# Reshaping a minibinder against a plasmid stabilization protein

Our starting design was a helical minibinder of 93 residues, which sat with its third and fourth helices against a plasmid stabilization protein from Coriobacteriales. All structures and binding outcomes here came from computation, with nothing measured at the bench.

The target: MAYAVELTEYAESFLLDNVTSERVLERIERSVEMLAEYPEAGPSYNPDYAAARPPFPCRYLPLSDTPFTLYYLTDDEAQLVTVFDIEWTAGDPRARFTFV

The starting binder: MSEKEKKRELFSEFFEKLEEYMEEGDEENVEELIEFLIEKIRKFEGEEELADMLLGAFNTYFPRGKEEGYSAETTYKTLKRYLEALYYRFAKR

The predicted pose of the binder on its target:
Amino acid sequence: MAYAVELTEYAESFLLDNVTSERVLERIERSVEMLAEYPEAGPSYNPDYAAARPPFPCRYLPLSDTPFTLYYLTDDEAQLVTVFDIEWTAGDPRARFTFV
Amino acid sequence: MSEKEKKRELFSEFFEKLEEYMEEGDEENVEELIEFLIEKIRKFEGEEELADMLLGAFNTYFPRGKEEGYSAETTYKTLKRYLEALYYRFAKR
Repeated sequence: MAYAVELTEYAESFLLDNVTSERVLERIERSVEMLAEYPEAGPSYNPDYAAARPPFPCRYLPLSDTPFTLYYLTDDEAQLVTVFDIEWTAGDPRARFTFV
Repeated sequence: MSEKEKKRELFSEFFEKLEEYMEEGDEENVEELIEFLIEKIRKFEGEEELADMLLGAFNTYFPRGKEEGYSAETTYKTLKRYLEALYYRFAKR
């Protein structure tokens, strides 16, 4: 069965603040739908720097043809994917998951 | 009240109090509130991993925010993005 996919308020705000192209929004929507069918499509996120690590294990999915990467959790028992962060793929990894 | 409804109510009350304490700048009560939430979550069967993830997020940001001179508001905003993710997992089960 397909997983439910939810975006947190933070992830939704990122989209509203940073994505103005309809084409990019459609690409993001299709990728989110794909995560519903393939929740393990993104590899585990294991950065070399401690400051770049999120506070819990997560997965990431760089979105082809866009400048963005999704960061998400899976829960097989709840059949849920939670996209908790979206970031610029080319951004400094040391600035991710640190103080706002 | 069902177990799922109890979980949702726990988080809803927690977020309301947390927002209130952060507006008042009451950092000491924020720490106590987070510790209380972790303790409550651990009482639900099968939620030990979620409680550990919440503790990890708290330990990653709260003590470091104090040491590095970040305001309680900044530390809370940083934590909130992860608390929301954990809420969805907890409340959706």

Helix 3 of the binder covered a target loop at Pro55 and Phe56. Helix 4 ran across the target's strands, where binder Arg81, Arg89 and, just past the helix, Lys92 paired with target Asp85, Asp75 and Glu6, respectively. Binder side chains around the connection between these helices gathered on Phe99 in the target's tail. This design was our first lead.

## 1. p.Arg64Glu

The p.Arg64Glu mutant was built from the starting design and was predicted to be the weaker binder. Arg64, in binder helix 3, had rested against target Phe99. Arginine can lie favorably over an aromatic face, whereas a carboxylate generally cannot. That may explain the loss, but the mutant could not be placed reliably, and Arg64 stayed.

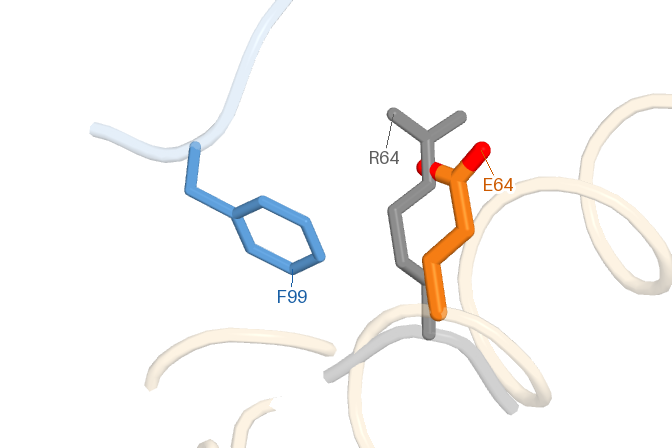
The p.Arg64Glu mutant laid onto the earlier pose beside target Phe99, with the old side chain gray, the new one orange and the target blue. Each close-up shows one of several predicted models, with close polar atoms joined by dashes; some don't hold up in repeat predictions, and the text doesn't count them.

## 2. p.Tyr70Glu

With p.Tyr70Glu, predicted recognition of the target was about equal to the current lead's. Glutamate in this binder loop still touched target Phe99, although binder Arg81 lost its hydrogen bond to the backbone of target Thr98. The tyrosine ring seemed dispensable, but the change earned no place in the lead.

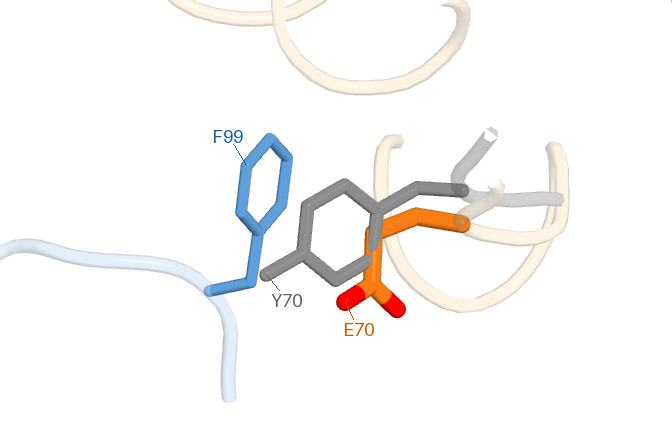
The p.Tyr70Glu change beside target Phe99.

## 3. p.Tyr88Ile

Next came p.Tyr88Ile, and modelled binding was enhanced. From helix 4, isoleucine met the same target residues as tyrosine: Glu6, Thr8 and Thr82. Binder Arg81 moved its backbone hydrogen bond from target Thr98 to Arg96, and binder Glu84 gained one to the backbone of target Tyr10. Perhaps the more compact side chain let the helix settle better. This became the current lead.

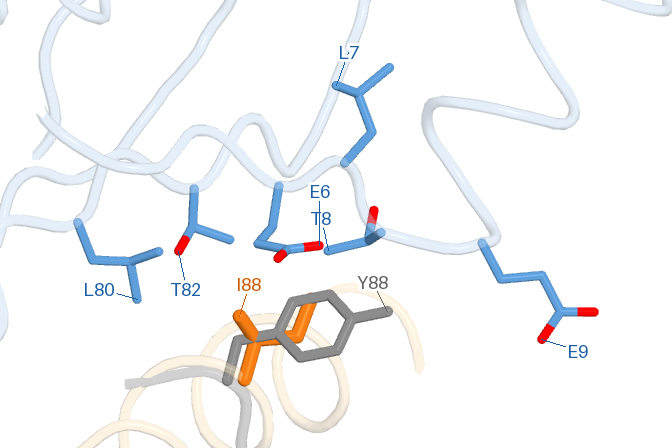
The p.Tyr88Ile change among target Glu6, Thr8 and Thr82.

## 4. p.Thr60Ala/p.Lys92Arg

Adding p.Thr60Ala/p.Lys92Arg made essentially no difference to computed binding. In helix 3, Thr60 had only grazed target Pro55, and alanine made no lasting contact. Binder Arg92, like the lysine, formed a salt bridge with target Glu6 and leaned on Leu80, as one might expect of another long, positive side chain. Neither change was kept.

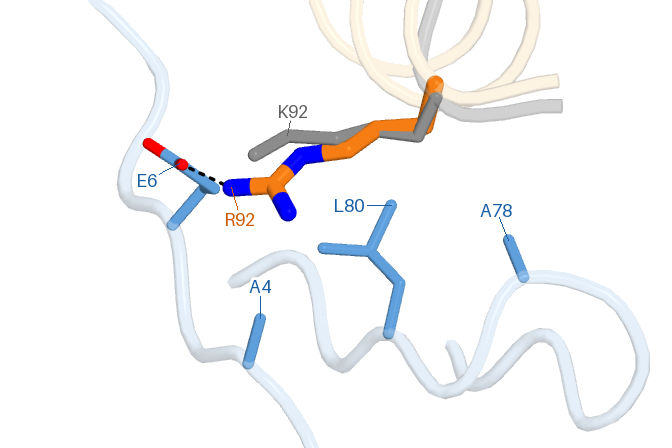
The p.Lys92Arg change near target Glu6 and Leu80.

## 5. p.Tyr70Trp

For p.Tyr70Trp, the prediction was that binding went down. The loop tyrosine had touched target Phe99, but the tryptophan mutant gave no trustworthy arrangement to compare. Since glutamate had been tolerated, the larger ring may have been hard to accommodate in these surroundings. The current lead stood.

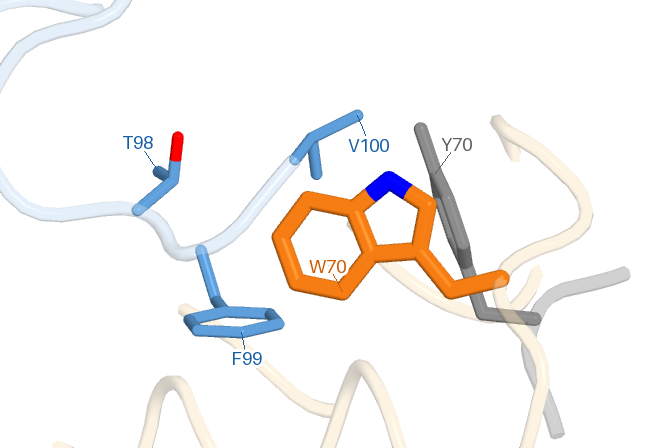
The p.Tyr70Trp change with target Thr98, Phe99 and Val100.

## 6. p.Lys80Leu/p.Arg93Lys

We then looked at p.Lys80Leu/p.Arg93Lys, which did little to predicted binding. Leucine in helix 4 gave up a marginal contact with target Glu9. At the binder's end, lysine kept the salt bridge to target Glu77 but not to Asp75. Binder Arg81 also lost its bridge to target Asp85, while binder Met53 and Thr74 gained contacts with target Leu73 and Phe99. Gains and losses may have cancelled, and the pair was dropped.

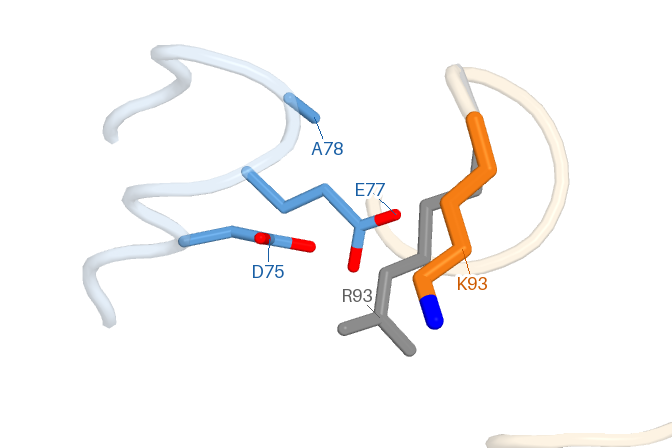
The p.Arg93Lys change near target Asp75 and Glu77.

## 7. p.Arg81Ala/p.Glu84Thr

Built from the current lead, p.Arg81Ala/p.Glu84Thr was predicted to be a far weaker binder. Consider what these helix 4 residues had been doing. Arg81 had paired with target Asp85 and hydrogen-bonded to Tyr10 and the Arg96 backbone. Glu84 had bonded to the backbone of target Glu9 and Tyr10, despite the like charge of Glu9. Shorter side chains probably could not sustain this network, but no reliable pose emerged, and neither change could be blamed alone. Both were discarded.

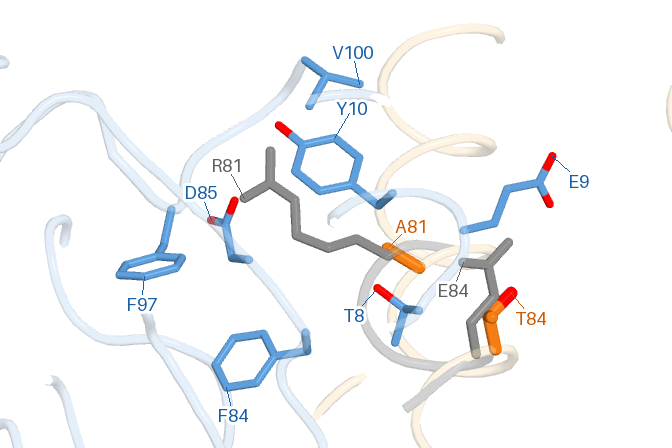
The p.Arg81Ala/p.Glu84Thr mutant laid onto the earlier pose, with target Glu9, Tyr10 and Asp85.

## 8. p.Tyr70Phe/p.Leu86Trp

In p.Tyr70Phe/p.Leu86Trp, computed recognition was far poorer than in the current lead. Binder Tyr70 had touched target Phe99, and Leu86, in helix 4, had nestled against target Phe56. Crowding by tryptophan seemed a likelier cause than a missing hydroxyl, but the changes were not separated and the pose was uncertain. Neither went forward.

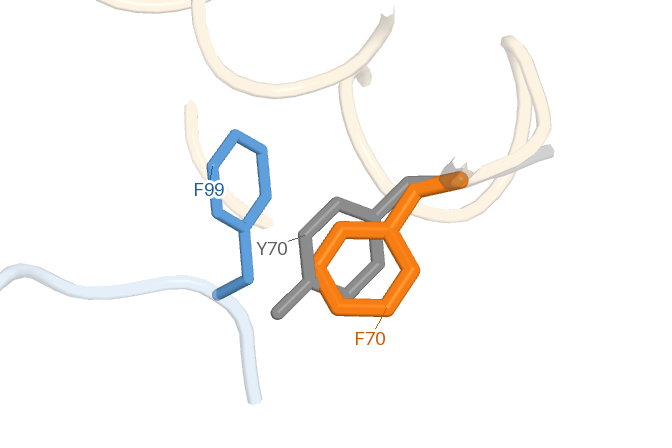
The p.Tyr70Phe change beside target Phe99.

## 9. p.Ala57Ile

Adding p.Ala57Ile was predicted to make binding tighter. Alanine in helix 3 had reached only target Pro55, whereas isoleucine reached Phe56 too, plausibly filling spare room against this nonpolar loop. Elsewhere, binder Met53 met target Leu73 and binder Arg81 gained a salt bridge to target Glu87, though binder Arg93 lost its bridge to target Asp75. This mutant became the current lead.

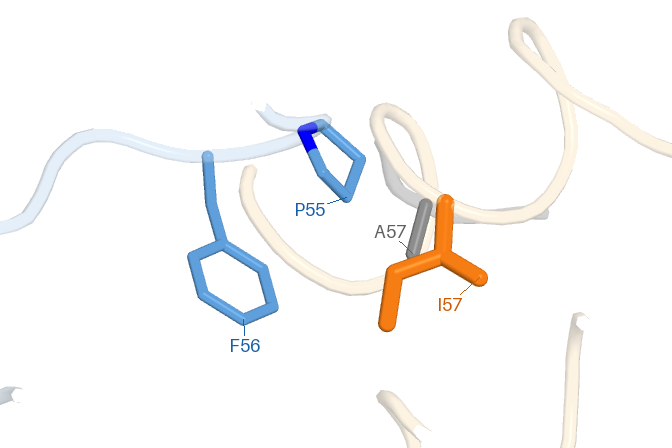
The p.Ala57Ile change with target Pro55 and Phe56.

## 10. p.Arg81Ser/p.Arg93Glu

The call for p.Arg81Ser/p.Arg93Glu was that predicted binding fell sharply. Binder Arg81 had bridged target Asp85 and Glu87, and binder Arg93 by now paired with target Glu6. Removing one positive charge and reversing another presumably suited this acidic surface badly. Without a dependable structure that remained an inference, and the lead kept both arginines.

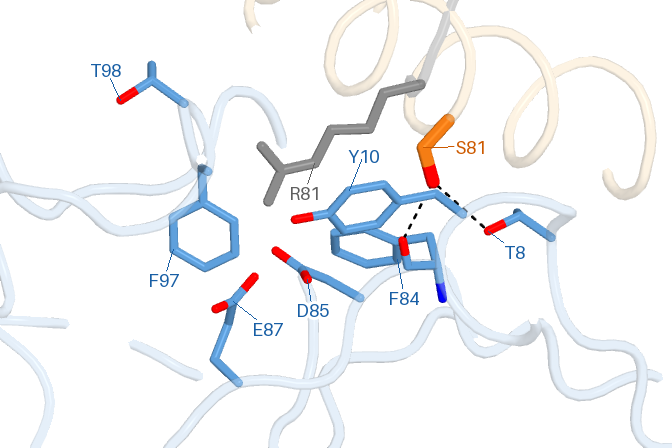
The p.Arg81Ser change with target Tyr10, Asp85 and Glu87.

## 11. p.Arg64His/p.Ile88Trp

For p.Arg64His/p.Ile88Trp, computed binding was down by a large margin. Histidine only brushed target Phe99, where arginine had rested. Tryptophan kept target Glu6 but lost Thr8 and Thr82, and neighboring binder Arg89 let go of target Leu73 and the Thr74 backbone. This fitted the idea that position 88 preferred something compact to an aromatic ring, although histidine may have shared the blame. The pair was set aside.

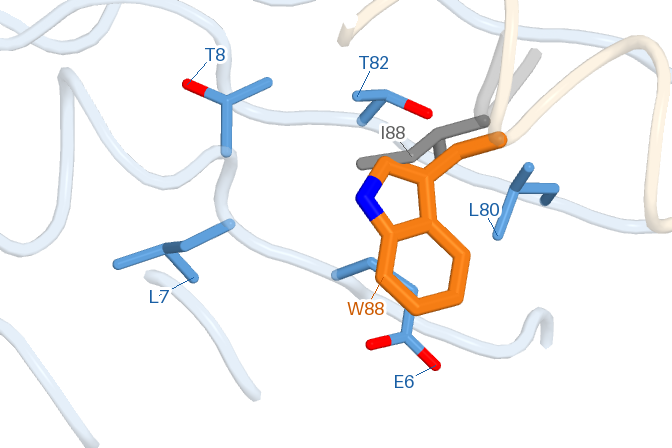
The p.Ile88Trp change with target Glu6, Thr8 and Thr82.

## 12. p.Tyr61Ile

We turned to p.Tyr61Ile, which left predicted binding about where it was. The helix 3 tyrosine had touched target Pro55, Phe97, Thr98 and Phe99, and bonded to the Phe97 backbone. Isoleucine retained only Phe99. Why was so much loss tolerated? Binder Tyr82 picked up a hydrogen bond to that same backbone, which may have compensated. The current lead kept Tyr61.

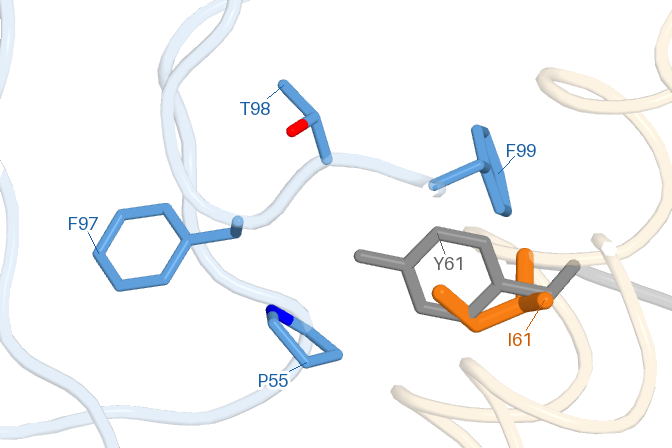
The p.Tyr61Ile change with target Pro55, Phe97, Thr98 and Phe99.

## 13. p.Asn59Asp/p.Thr60Lys

The p.Asn59Asp/p.Thr60Lys mutant, built from the current lead, was modelled as the stronger binder. Position 59 in helix 3 had no persistent target contact before or after. Next door, where threonine had scarcely reached target Pro55, the longer lysine lay along Pro55 and Phe97 and hydrogen-bonded to the backbone of target Arg53. The contacts pointed toward lysine, but it was never tried alone. Both changes entered the lead.

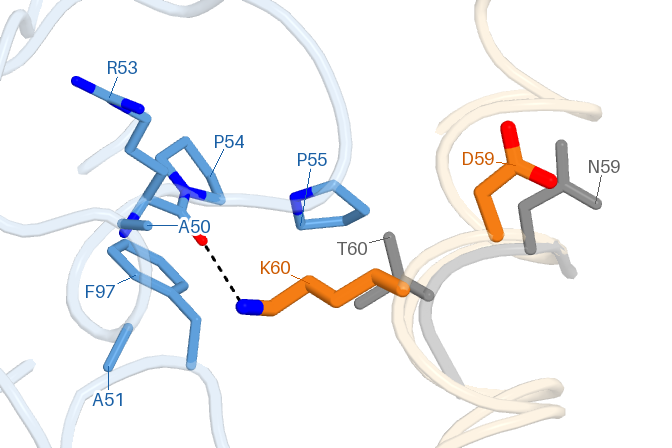
The p.Asn59Asp/p.Thr60Lys changes with target Arg53, Pro55 and Phe97.

## 14. p.Gly56Thr

With p.Gly56Thr, predicted recognition was poorer than in the current lead. Threonine in helix 3 made fuller contact with target Pro55 than glycine had. Yet binder Lys60 and Tyr82 both came away from target Phe97, and binder Ala85 from target Phe84. The added bulk may have acted as a wedge, so that a local gain cost contacts elsewhere. Glycine stayed.

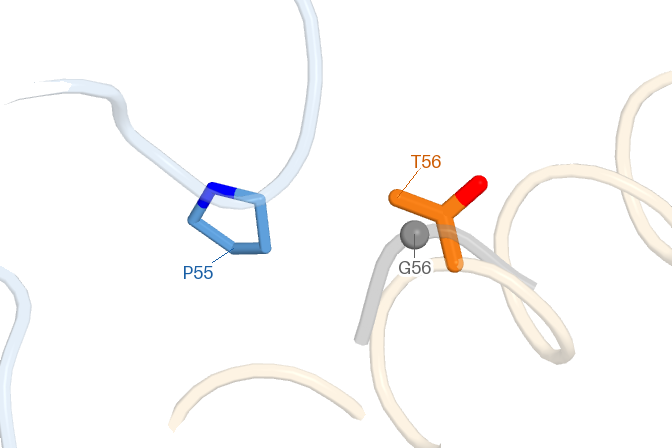
The p.Gly56Thr change beside target Pro55.

## 15. p.Tyr70Trp/p.Thr78Asn

Then came p.Tyr70Trp/p.Thr78Asn, and computed binding was enhanced. Contacts along the target's tail were rearranged. Tryptophan met Thr98 and Val100 instead of Phe99, while asparagine, in helix 4, bonded to the backbone of Phe99 where threonine had bonded to that of Val100. Binder Arg64 shifted to target Thr98, and binder Lys77 reached target Phe99.

Recall that tryptophan alone had lowered predicted binding in an earlier lead. Asparagine may have helped the tail accommodate it, although the intervening changes could also have mattered. This mutant became the current lead.

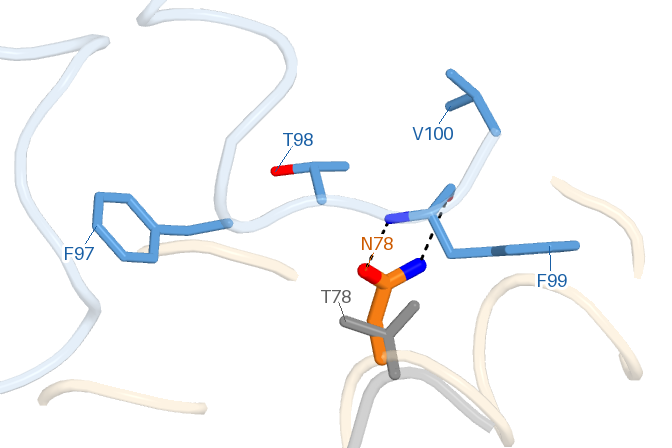
The p.Thr78Asn change with target Thr98, Phe99 and Val100.

## 16. p.Tyr82Leu

Adding p.Tyr82Leu was predicted to make binding much weaker. From helix 4, leucine still touched target Pro55, Phe56 and Phe84, but it lost Phe97 and the hydrogen bond to Asp85. Binder Tyr61, Trp70 and Arg81 lost contacts too. Hydrophobicity alone apparently could not replace a long ring tipped with a hydroxyl, and Tyr82 remained.

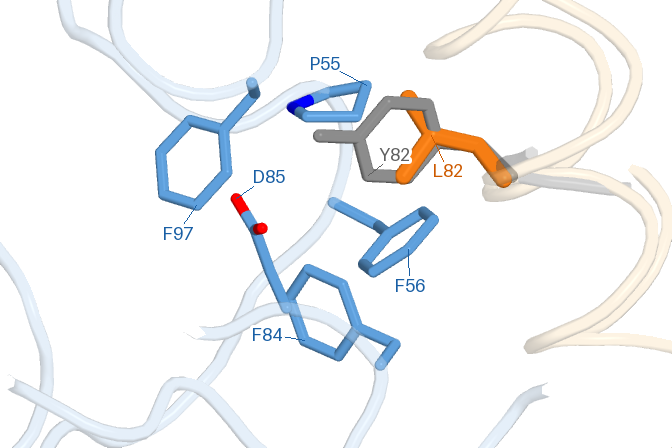
The p.Tyr82Leu change among target Pro55, Phe56, Phe84, Asp85 and Phe97.

## 17. p.Phe15Met/p.Phe36Glu

The prediction for p.Phe15Met/p.Phe36Glu was that binding went down. These positions, in binder helices 1 and 2, had no stable target contact in either form. Binder Tyr82 lost its packing against target Asp85 and Phe97, while gaining a bond to the Phe97 backbone. Replacing the phenylalanines may have disturbed the binder's own fold, but the contacts offered no direct explanation. Neither change was kept.

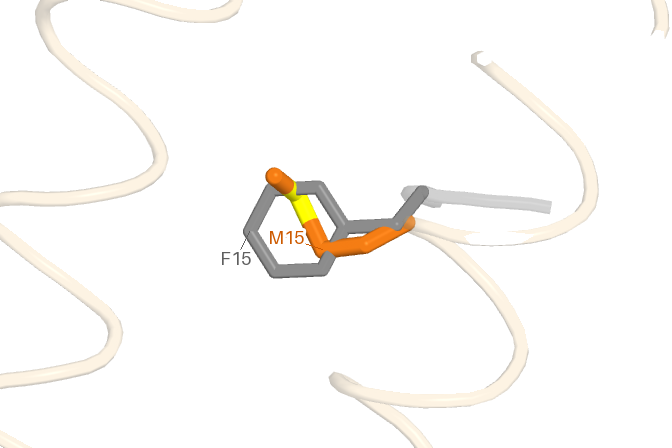
The p.Phe15Met change, with no target residue near enough to be drawn.

## The resulting design

The overall best was mutant 15, carrying p.Ala57Ile/p.Asn59Asp/p.Thr60Lys/p.Tyr70Trp/p.Thr78Asn/p.Tyr88Ile. It was predicted to bind far better than the start, with a confidently modelled interface.

Its sequence: MSEKEKKRELFSEFFEKLEEYMEEGDEENVEELIEFLIEKIRKFEGEEELADMLLGIFDKYFPRGKEEGWSAETTYKNLKRYLEALYIRFAKR

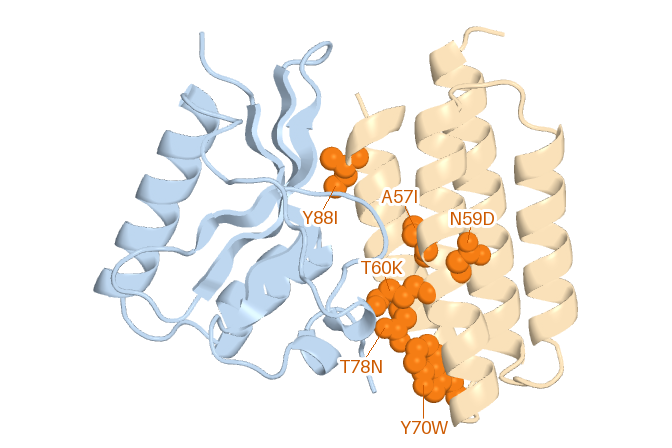
The whole final complex, with the target pale blue, the binder pale orange and side chains differing from the start as orange spheres.

So what did this target want? At the center, the predictions favored binder Tyr82, with its ring among nonpolar target residues and its hydroxyl available to target Asp85. They also favored positive side chains facing the target's acids, notably binder Arg81, though it was only ever changed alongside another residue. Isoleucine suited binder position 57, against target Pro55 and Phe56, and position 88, against target Thr8 and Thr82. Binder Lys60 reached the target backbone and was favored together with Asp59, while binder Trp70 and Asn78 were favored as a pair along the target's tail. Position 61 tolerated isoleucine.

The predictions argued against enlarging binder Gly56 to threonine, putting glutamate at 64, shrinking Tyr82 to leucine or introducing Trp70 by itself. On the less certain evidence of paired changes, they also favored avoiding tryptophan at 86 or 88, keeping Glu84 and a positive charge at 93, and leaving the phenylalanines at 15 and 36 in place.